# Editing a minibinder against a Corynebacterium Aha1-like domain

Target, an Activator of Hsp90 ATPase homologue 1/2-like C-terminal domain-containing protein from Corynebacterium: MSEKRASQRKGGGTSVALADARDALDVENFEPTGDIEETDNGRQIVISRELPQAPQVVWGYLADAARISRWFGHCHTMDNPSHMTMVSEDIESSYDVTIAESMPPHYLHLDVNDHQGHDLKLRFYLAEENGQTYLEFHHSVEGVEDQLGLIAPKWELILDRLEIALDGGNINDVRLANYSSQIEHYSGAATLR

Starting design, a 63-residue minibinder: MLRDFEPLMIKKNKKRYFILFKIGGKVSAKIVTKEELIEIMEELKREGNYEAYEFYKRELEKM

Predicted complex (target, then binder):
């Protein structure tokens, strides 16, 4: 009688291979909420969030380094207060950020250096809707068209962590692995333009 | 008061417009459709705020 083994092909014990496969299948993946859109500033990654807090509250989490540290990782201002360093080890990102324009509590334009030879433009638009905030985030596409599948899912995560922090939650409830299915969406959107 | 309405910025994303403006020294922002923006423009014109009306008219012509 021939062996009727599971279709496991991995070295090591069968129970270890099954546990590994189950762990991979248990990782929840979140659907993308953004896309590549044409704007007055050219093509942008555009991601939106409806936040129950008023714009002044949301603004405090975008413009204050101590507050940013609650949801992004590590953030501190440099000697020039319009310059910040933002580092997150779990999403492997390091940014030098300059505030290019600020109209509290509704508009923030950041010039960002990602230390990979890219000068990026990030914009946060905060509209008031019924005492709440509609946040629209724009990230420049020029110069990084071939990297949008890596860039945009990270910002989906970052904005989800902002929302979690605003609610007093645990930002580690979401991890970069939860966004890996979004890579194809953003890579495909870039080639379609 | 629409007489005190001062536009600061308008940006278009697809079919929506983010408008940032000041009224009575207080800054506000809204997301509006084109139809809603045109309605705002006509109200500005009716109130005699031709500077604000012309600001949006010029910006829309660029878009």
């Amino acid at each position: 009688m021939s062996e009727k083994r599971a279709s496991q092909r991995k070295g090591g014990g069968t129970s270890v291979a099954l546990a590994d496969a189950r762990d991979a299948l248990d990782v929840e993946n979140f659907e993308p909420t953004g896309d590549i859109e044409e704007t007055d500033n050219g093509r942008q990654i555009v991601i939106s969030r409806e936040l129950p807090q008023a714009p002044q509250v949301v603004w405090g989490y975008l413009a204050d380094a101590a507050r940013i540290s609650r949801w992004f990782g590590h953030c501190h201002t440099m000697d020039n207060p319009s310059h910040m360093t933002m580092v997150s080890e779990d999403i492997e990102s390091s940014y030098d950020v300059t505030i290019a324009e600020s109209m509290p509590p509704h508009y923030l334009h950041l010039d960002v250096n990602d230390h990979q030879g890219h000068d990026l433009k990030l914009r946060f638009y905060l509209a008031e809707e019924n005492g709440q905030t509609y946040l629209e985030f724009h990230h420049s596409v020029e110069g990084v068209e071939d990297q949008l599948g890596l860039i945009a899912p990270k910002w989906e995560l970052i904005l989800d962590r902002l929302e979690i922090a605003l609610d007093g939650g645990n930002i580690n409830d979401v991890r970069l692995a939860n966004y890996s299915s979004q890579i194809e969406h953003y890579s495909g959107a870039a080639t379609l333009r | 008061m629409l007489r005190d309405f001062e536009p600061l910025m308008i940006k278009k994303n697809k079919k929506r417009y983010f408008i940032l403006f000041k009224i009575g020294g207080k800054v506000s922002a809204k997301i509006v459709t084109k139809e809603e923006l045109i309605e705002i423009m006509e109200e500005l014109k009716r109130e005699g705020n031709y500077e604000a009306y012309e600001f949006y008219k010029r910006e829309l012509e660029k878009m």

The site lies mostly on the target's strands, where Met103, His106, Tyr107, Tyr125, Ala127 and Tyr134 offer packing surfaces beside the acidic Glu37, Glu50, Glu129 and Glu136. The binder meets it with three strands. Binder residues named here are numbered 31 or lower, and target residues 37 or higher.

Every structure and every effect on binding is a computed prediction, and none is measured. Each trial edits the running best and is compared with it.

## Trial 1: Ile29 and Gln30

What do isoleucine in place of Ala29 and glutamine in place of Lys30 do on the binder's third strand?

Result: Predicted affinity decreases. Ala29 rests on the target's His106 and makes a backbone hydrogen bond with Glu128, while Lys30 only grazes the target. The variant cannot be placed reliably. A branched side chain may crowd position 29, but the edits are not separated.

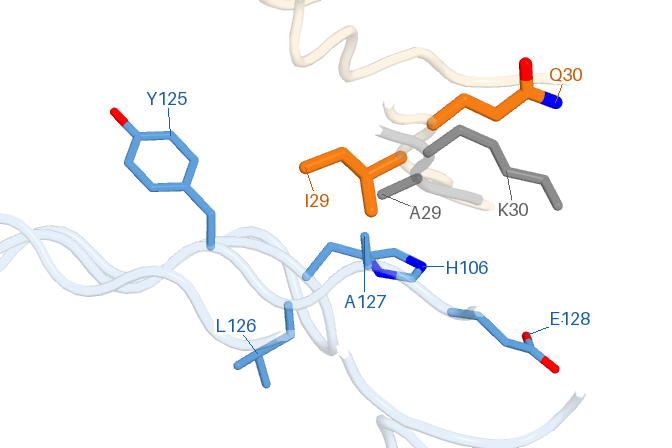
Ile29 and Gln30 near the target's His106, Ala127 and Glu128, with old side chains gray, new ones orange and target residues blue. Here and below, any dashes link polar atoms that lie close in one sampled model; the description keeps to bonds found in a majority of the models.

## Trial 2: Ile27 and Glu29

How does that strand take isoleucine in place of Val27 and glutamate in place of Ala29?

Result: The pair is predicted to impair binding. Val27 only brushes the target's His106, and the variant has no dependable pose. Glutamate could bring unwelcome bulk and charge near the target's Glu128, though either edit may contribute.

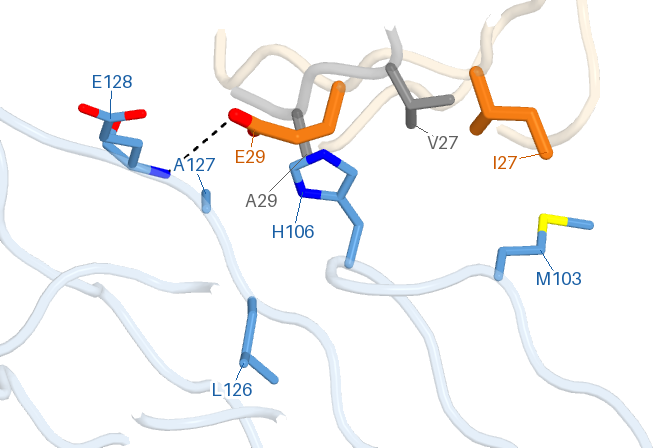
Ile27 and Glu29 with the target's Met103, His106 and Glu128.

## Trial 3: Phe11

What happens with phenylalanine in place of Lys11, on the first strand?

Result: Predicted affinity increases greatly. Lysine packs only on the target's Tyr125, whereas phenylalanine also reaches Glu136 and His138, and the binder's Asn13 now packs on Glu136. A rigid, flat ring probably covers this patch better than a flexible, charged chain. Phe11 is carried forward.

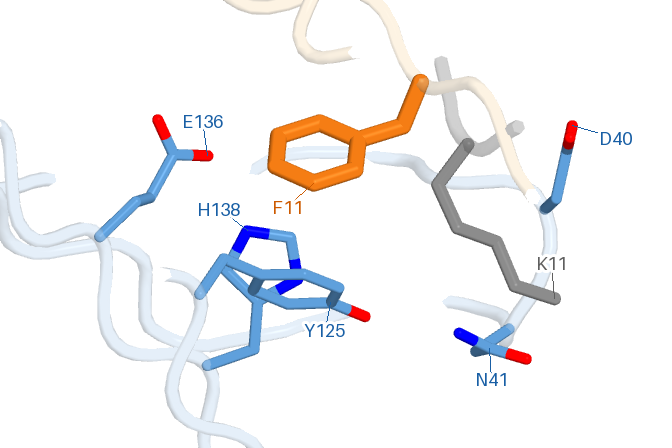
Phe11 replacing lysine beside the target's Tyr125, Glu136 and His138.

## Trial 4: Ile9 and Arg13

What follows from isoleucine in place of Met9 and arginine in place of Asn13, both on the first strand?

Result: This design is expected to be a stronger binder. Ile9 keeps methionine's contact with the target's Tyr107 and adds Tyr125. Arg13 trades hydrogen bonds to Tyr134 and Glu136 for salt bridges with Glu37 and Glu136, and the binder's Arg16 gains a bridge to Glu50. Packing and charge pairing may both help. Both edits join the running best.

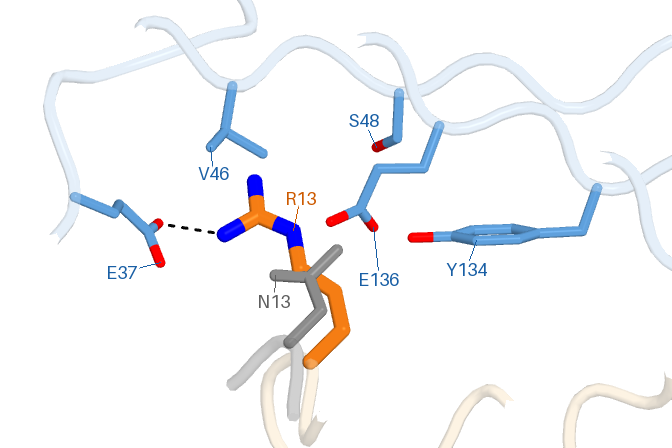
Arg13 replacing asparagine near the target's Glu37, Tyr134 and Glu136.

## Trial 5: Leu31

Does leucine in place of Ile31, on the third strand, matter?

Result: Predicted binding is essentially unchanged. Isoleucine touches the target's Ala127, Glu129 and Tyr134, and leucine keeps only Tyr134. The binder's Arg16 also loses its bridge to Glu50. Nonpolar contact with the tyrosine may be enough here. Ile31 stays.

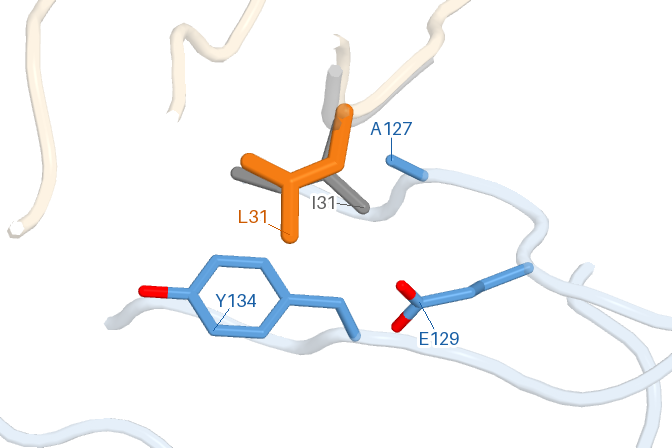
Leu31 beside the target's Ala127, Glu129 and Tyr134.

## Trial 6: Leu27

What about leucine in place of Val27?

Result: Predicted affinity holds about level. In the running best, Val27 lies against the target's Met103 and His106, as does leucine. The binder's Ala29 regains its backbone bond with Glu128, while Leu8 loses Met103 and Leu20 loses Tyr107, perhaps an even trade. Val27 stays.

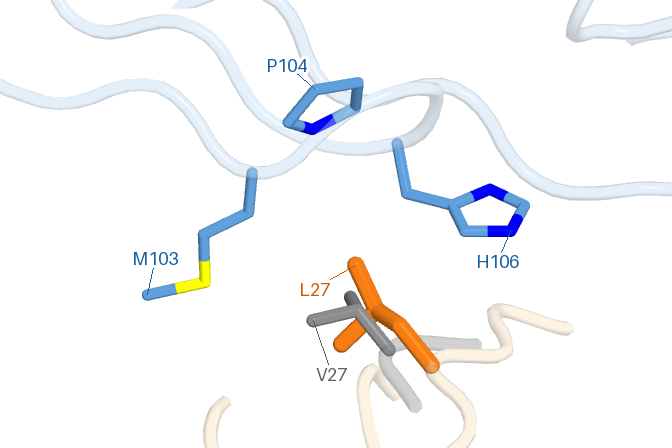
Leu27 with the target's Met103, Pro104 and His106.

## Trial 7: Phe13

How does phenylalanine in place of Arg13 fare?

Result: Predicted binding is sharply reduced. The ring packs on the target's Glu37, Val46 and Glu136 but cannot form arginine's salt bridges. The binder's Arg16 also loses Glu50, and Ile31 loses Glu129. In this arrangement, covering acidic groups without pairing their charge is probably costly. Arg13 stays.

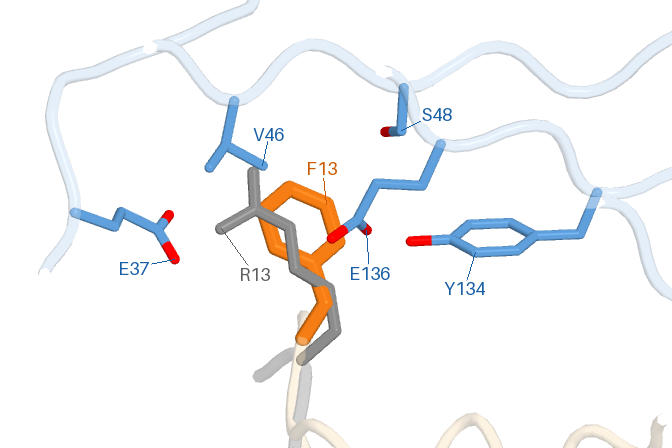
Phe13 among the target's Glu37, Val46 and Glu136.

## Trial 8: Leu27 and Leu31

What comes of combining leucine in place of Val27 with leucine in place of Ile31?

Result: Predicted binding is about the same. Leu27 keeps the target's Met103 and His106, and Leu31 keeps only Tyr134. The binder's Ala29 gains the Glu128 backbone bond as Arg16 loses Glu50. These conservative swaps appear tolerated together as well as singly, and neither is kept.

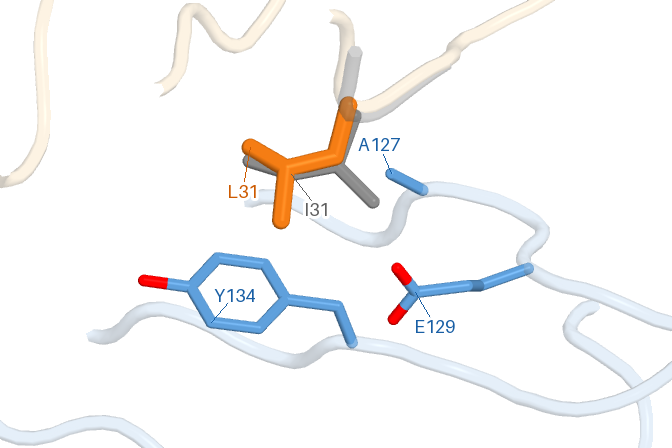
Leu31 of the double-leucine variant near the target's Ala127, Glu129 and Tyr134.

## Trial 9: Tyr5 and Leu31

What is the effect of tyrosine in place of Phe5, with leucine in place of Ile31?

Result: Predicted affinity hardly moves. Neither ring at position 5, on the first strand, makes lasting contact with the target, so the added hydroxyl probably has little to act on. Leu31 again holds only Tyr134, and the Arg16 bridge to Glu50 lapses. The running best stands.

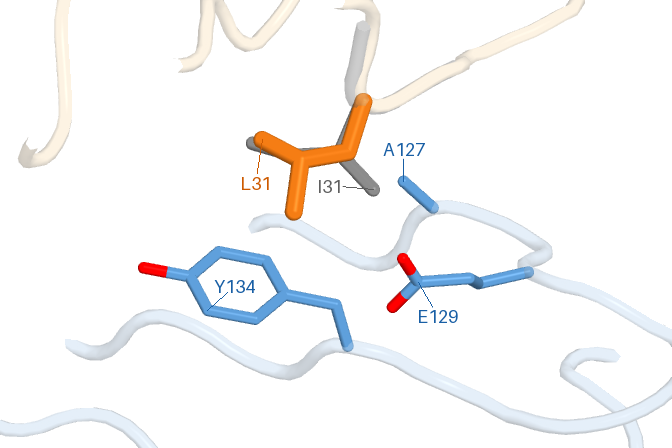
Leu31 next to the target's Ala127, Glu129 and Tyr134.

## Trial 10: Asn29 and Arg31

How do asparagine in place of Ala29 and arginine in place of Ile31 affect the design?

Result: It is expected to be a much weaker binder. Asn29 keeps alanine's contacts with the target's His106 and Ala127 and adds a hydrogen bond to the Leu126 backbone. Arg31 leaves Ala127 but forms a salt bridge with Glu129. Elsewhere, the binder's Leu20 loses His106 and Arg16 loses Glu50. The new bonds may not repay the cost of stripping water from polar groups.

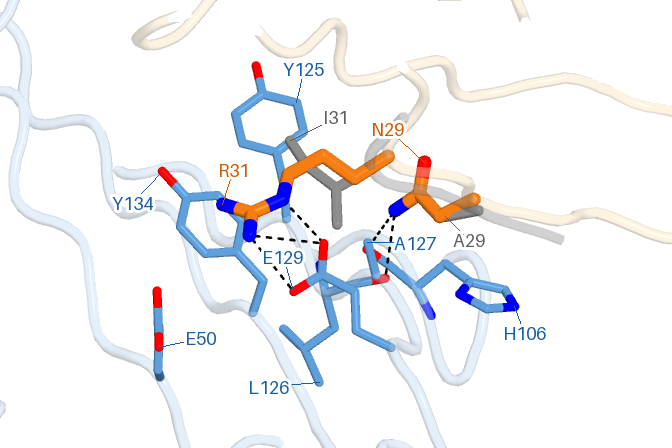
Asn29 and Arg31 with the target's His106, Leu126, Glu129 and Tyr134.

## Trial 11: Phe10 and Leu13

What happens on the first strand with phenylalanine in place of Ile10 and leucine in place of Arg13?

Result: Predicted affinity decreases. Position 10 scarcely reaches the target's Asp40 with either side chain. Leu13 packs on Tyr134 and gives up both salt bridges, a plausible but unisolated cause. The binder's Arg16, Leu20 and Val27 also lose Glu50, Tyr107 and His106, respectively.

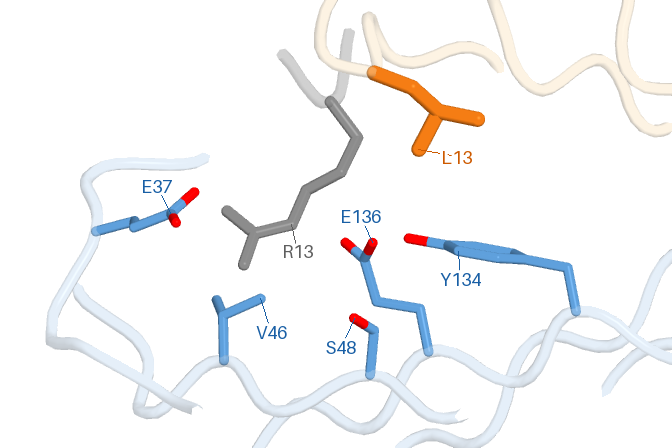
Leu13 near the target's Glu37, Tyr134 and Glu136.

## Trial 12: Lys29

What does lysine in place of Ala29 do alone?

Result: It is predicted to impair binding severely. Alanine's methyl group nestles against the target's His106 and Ala127, whereas the lysine variant yields no trustworthy pose. The spot is probably too tight for a long, charged chain, consistent with the setbacks whenever this alanine is enlarged.

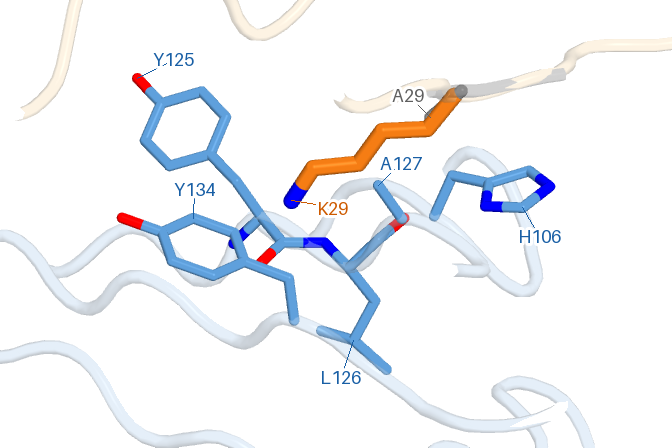
The Lys29 variant laid onto the earlier design's pose, by the target's His106 and Ala127.

## Trial 13: Leu11 and Phe13

What if the binder has leucine in place of Phe11 and phenylalanine in place of Arg13?

Result: Predicted binding is roughly unchanged. Leu11 keeps the target's Tyr125 and exchanges Glu136 for His138. Phe13, with no salt bridges, lies on Tyr134 and Glu136. The binder's Arg16 loses Glu50, and Val27 loses Met103 and His106.

Since Phe13 alone is very costly in the predictions, the smaller leucine may let the ring settle differently, though the contacts do not fully explain the recovery. Neither edit is kept.

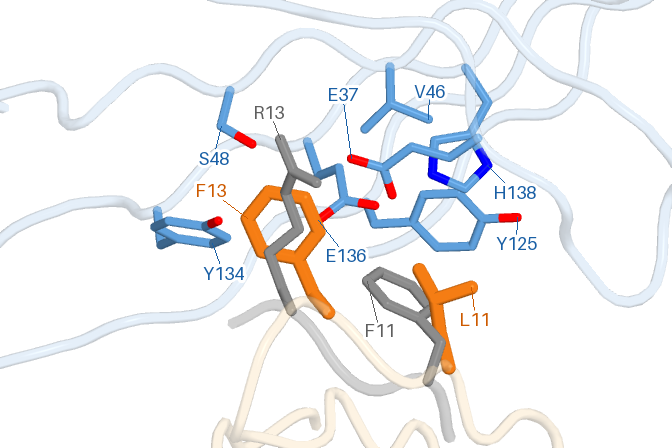
Leu11 and Phe13 with the target's Tyr125, Tyr134, Glu136 and His138.

## Trial 14: Val10 and Phe13

And valine in place of Ile10, with phenylalanine in place of Arg13?

Result: Predicted affinity decreases steeply. Val10, like isoleucine, only skims the target's Asp40. Phe13 packs on Val46 and Glu136 without salt bridges, while the binder's Arg16 loses Glu50 and Val27 loses His106. With Phe11 still present, this echoes Phe13 alone, making that edit the likely cause.

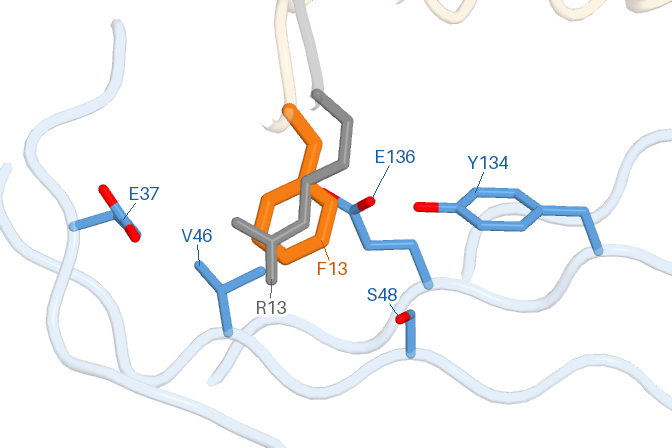
Phe13 beside the target's Glu37, Val46 and Glu136.

## Trial 15: Lys11 and Asp31

How does the design respond to lysine in place of Phe11 and aspartate in place of Ile31?

Result: Predicted binding is greatly reduced, and no reliable pose emerges. Restoring lysine removes the ring that covers the target's Tyr125 and Glu136. Aspartate puts negative charge where isoleucine touches Glu129. Both could hurt, and their shares are unknown.

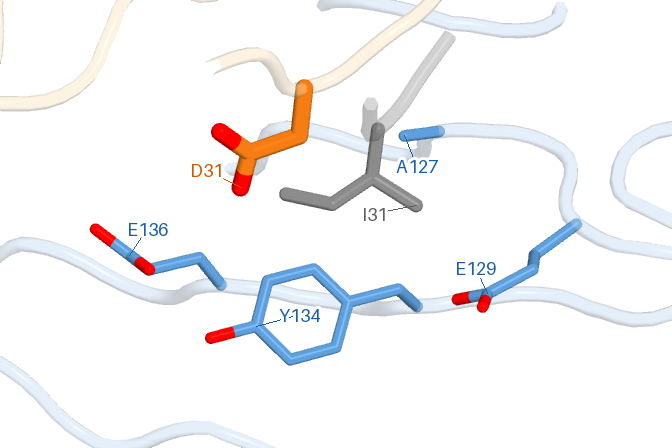
Asp31 with the target's Ala127, Glu129, Tyr134 and Glu136.

## Trial 16: Asn31

What changes with asparagine in place of Ile31?

Result: The variant is expected to be a weaker binder. Asn31 hydrogen-bonds to the target's Glu129 and still touches Tyr134, but leaves Ala127. The binder's Arg16 loses its bridges to both Glu50 and Glu129, although Arg13 gains packing on Glu37 and Ala29 the Glu128 backbone bond. Because leucine is tolerated without touching Ala127, lost nonpolar character or the disturbance to Arg16 is the likelier reason.

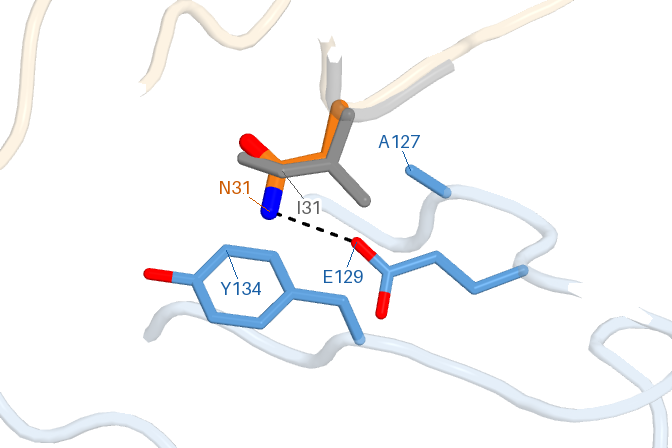
Asn31 near the target's Ala127, Glu129 and Tyr134.

## Trial 17: His16

What does histidine in place of Arg16 do on the second strand?

Result: Predicted affinity decreases markedly. Arginine forms salt bridges with the target's Glu50 and Glu129, whereas histidine makes no persistent contact, and the binder's Ile31 loses Glu129. Histidine is shorter and mostly uncharged, so it probably lacks the reach and charge needed here.

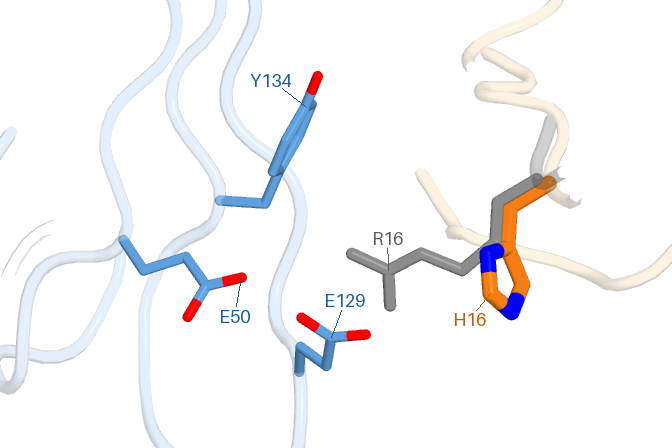
His16 with the target's Glu50, Glu129 and Tyr134.

## Trial 18: Glu27 and Asn29

What follows from glutamate in place of Val27 and asparagine in place of Ala29?

Result: Together they are predicted to impair binding heavily, leaving no credible pose. The original side chains pack on the target's Met103, His106 and Ala127. Larger, polar groups probably suit that surface poorly, but neither edit is tested alone.

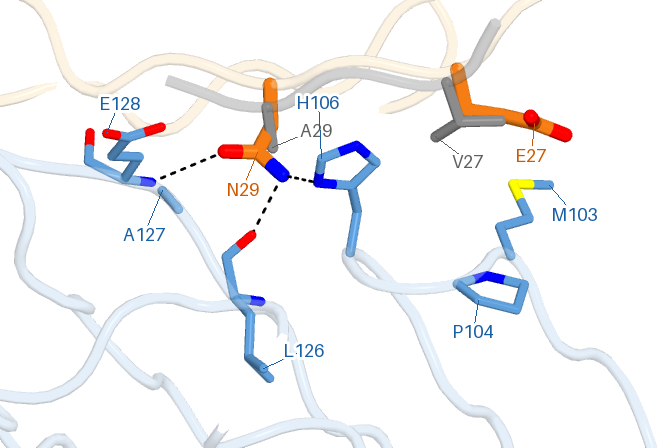
Glu27 and Asn29 by the target's Met103, His106 and Ala127.

## The overall best design

The design from trial 4 is best overall, with isoleucine in place of Met9, phenylalanine in place of Lys11 and arginine in place of Asn13. Its interface is modelled with confidence, and it is expected to be a far stronger binder than the start.

Final sequence: MLRDFEPLIIFKRKKRYFILFKIGGKVSAKIVTKEELIEIMEELKREGNYEAYEFYKRELEKM

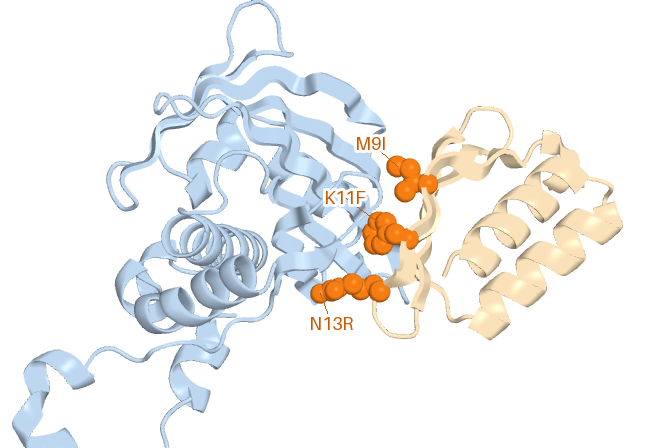
The whole final complex, with the target pale blue, the binder pale orange and side chains that differ from the start as orange spheres.

## What this target wants from a binder

The predictions favor nonpolar packing flanked by positive charge. Binder position 11 benefits from a hydrophobic side chain on the target's Tyr125, with phenylalanine best supported. Ile9, Phe18 and Leu20 extend the packing across Tyr107, Tyr125, Ala127 and His106, though none is tested alone. Position 27 accepts valine or leucine against Met103 and His106, position 31 accepts isoleucine or leucine against Tyr134, and position 29 is best left as alanine.

Arginine is favored at position 13, facing the target's Glu37 and Glu136, and at position 16, facing Glu50 and Glu129, although the Glu50 bridge alone appears dispensable.

The predictions argue against enlarging Ala29, putting polar residues at 31, swapping Arg16 for histidine, or making position 13 hydrophobic while Phe11 is present. A new hydrogen bond or salt bridge is no assurance of better predicted binding when it displaces nonpolar packing.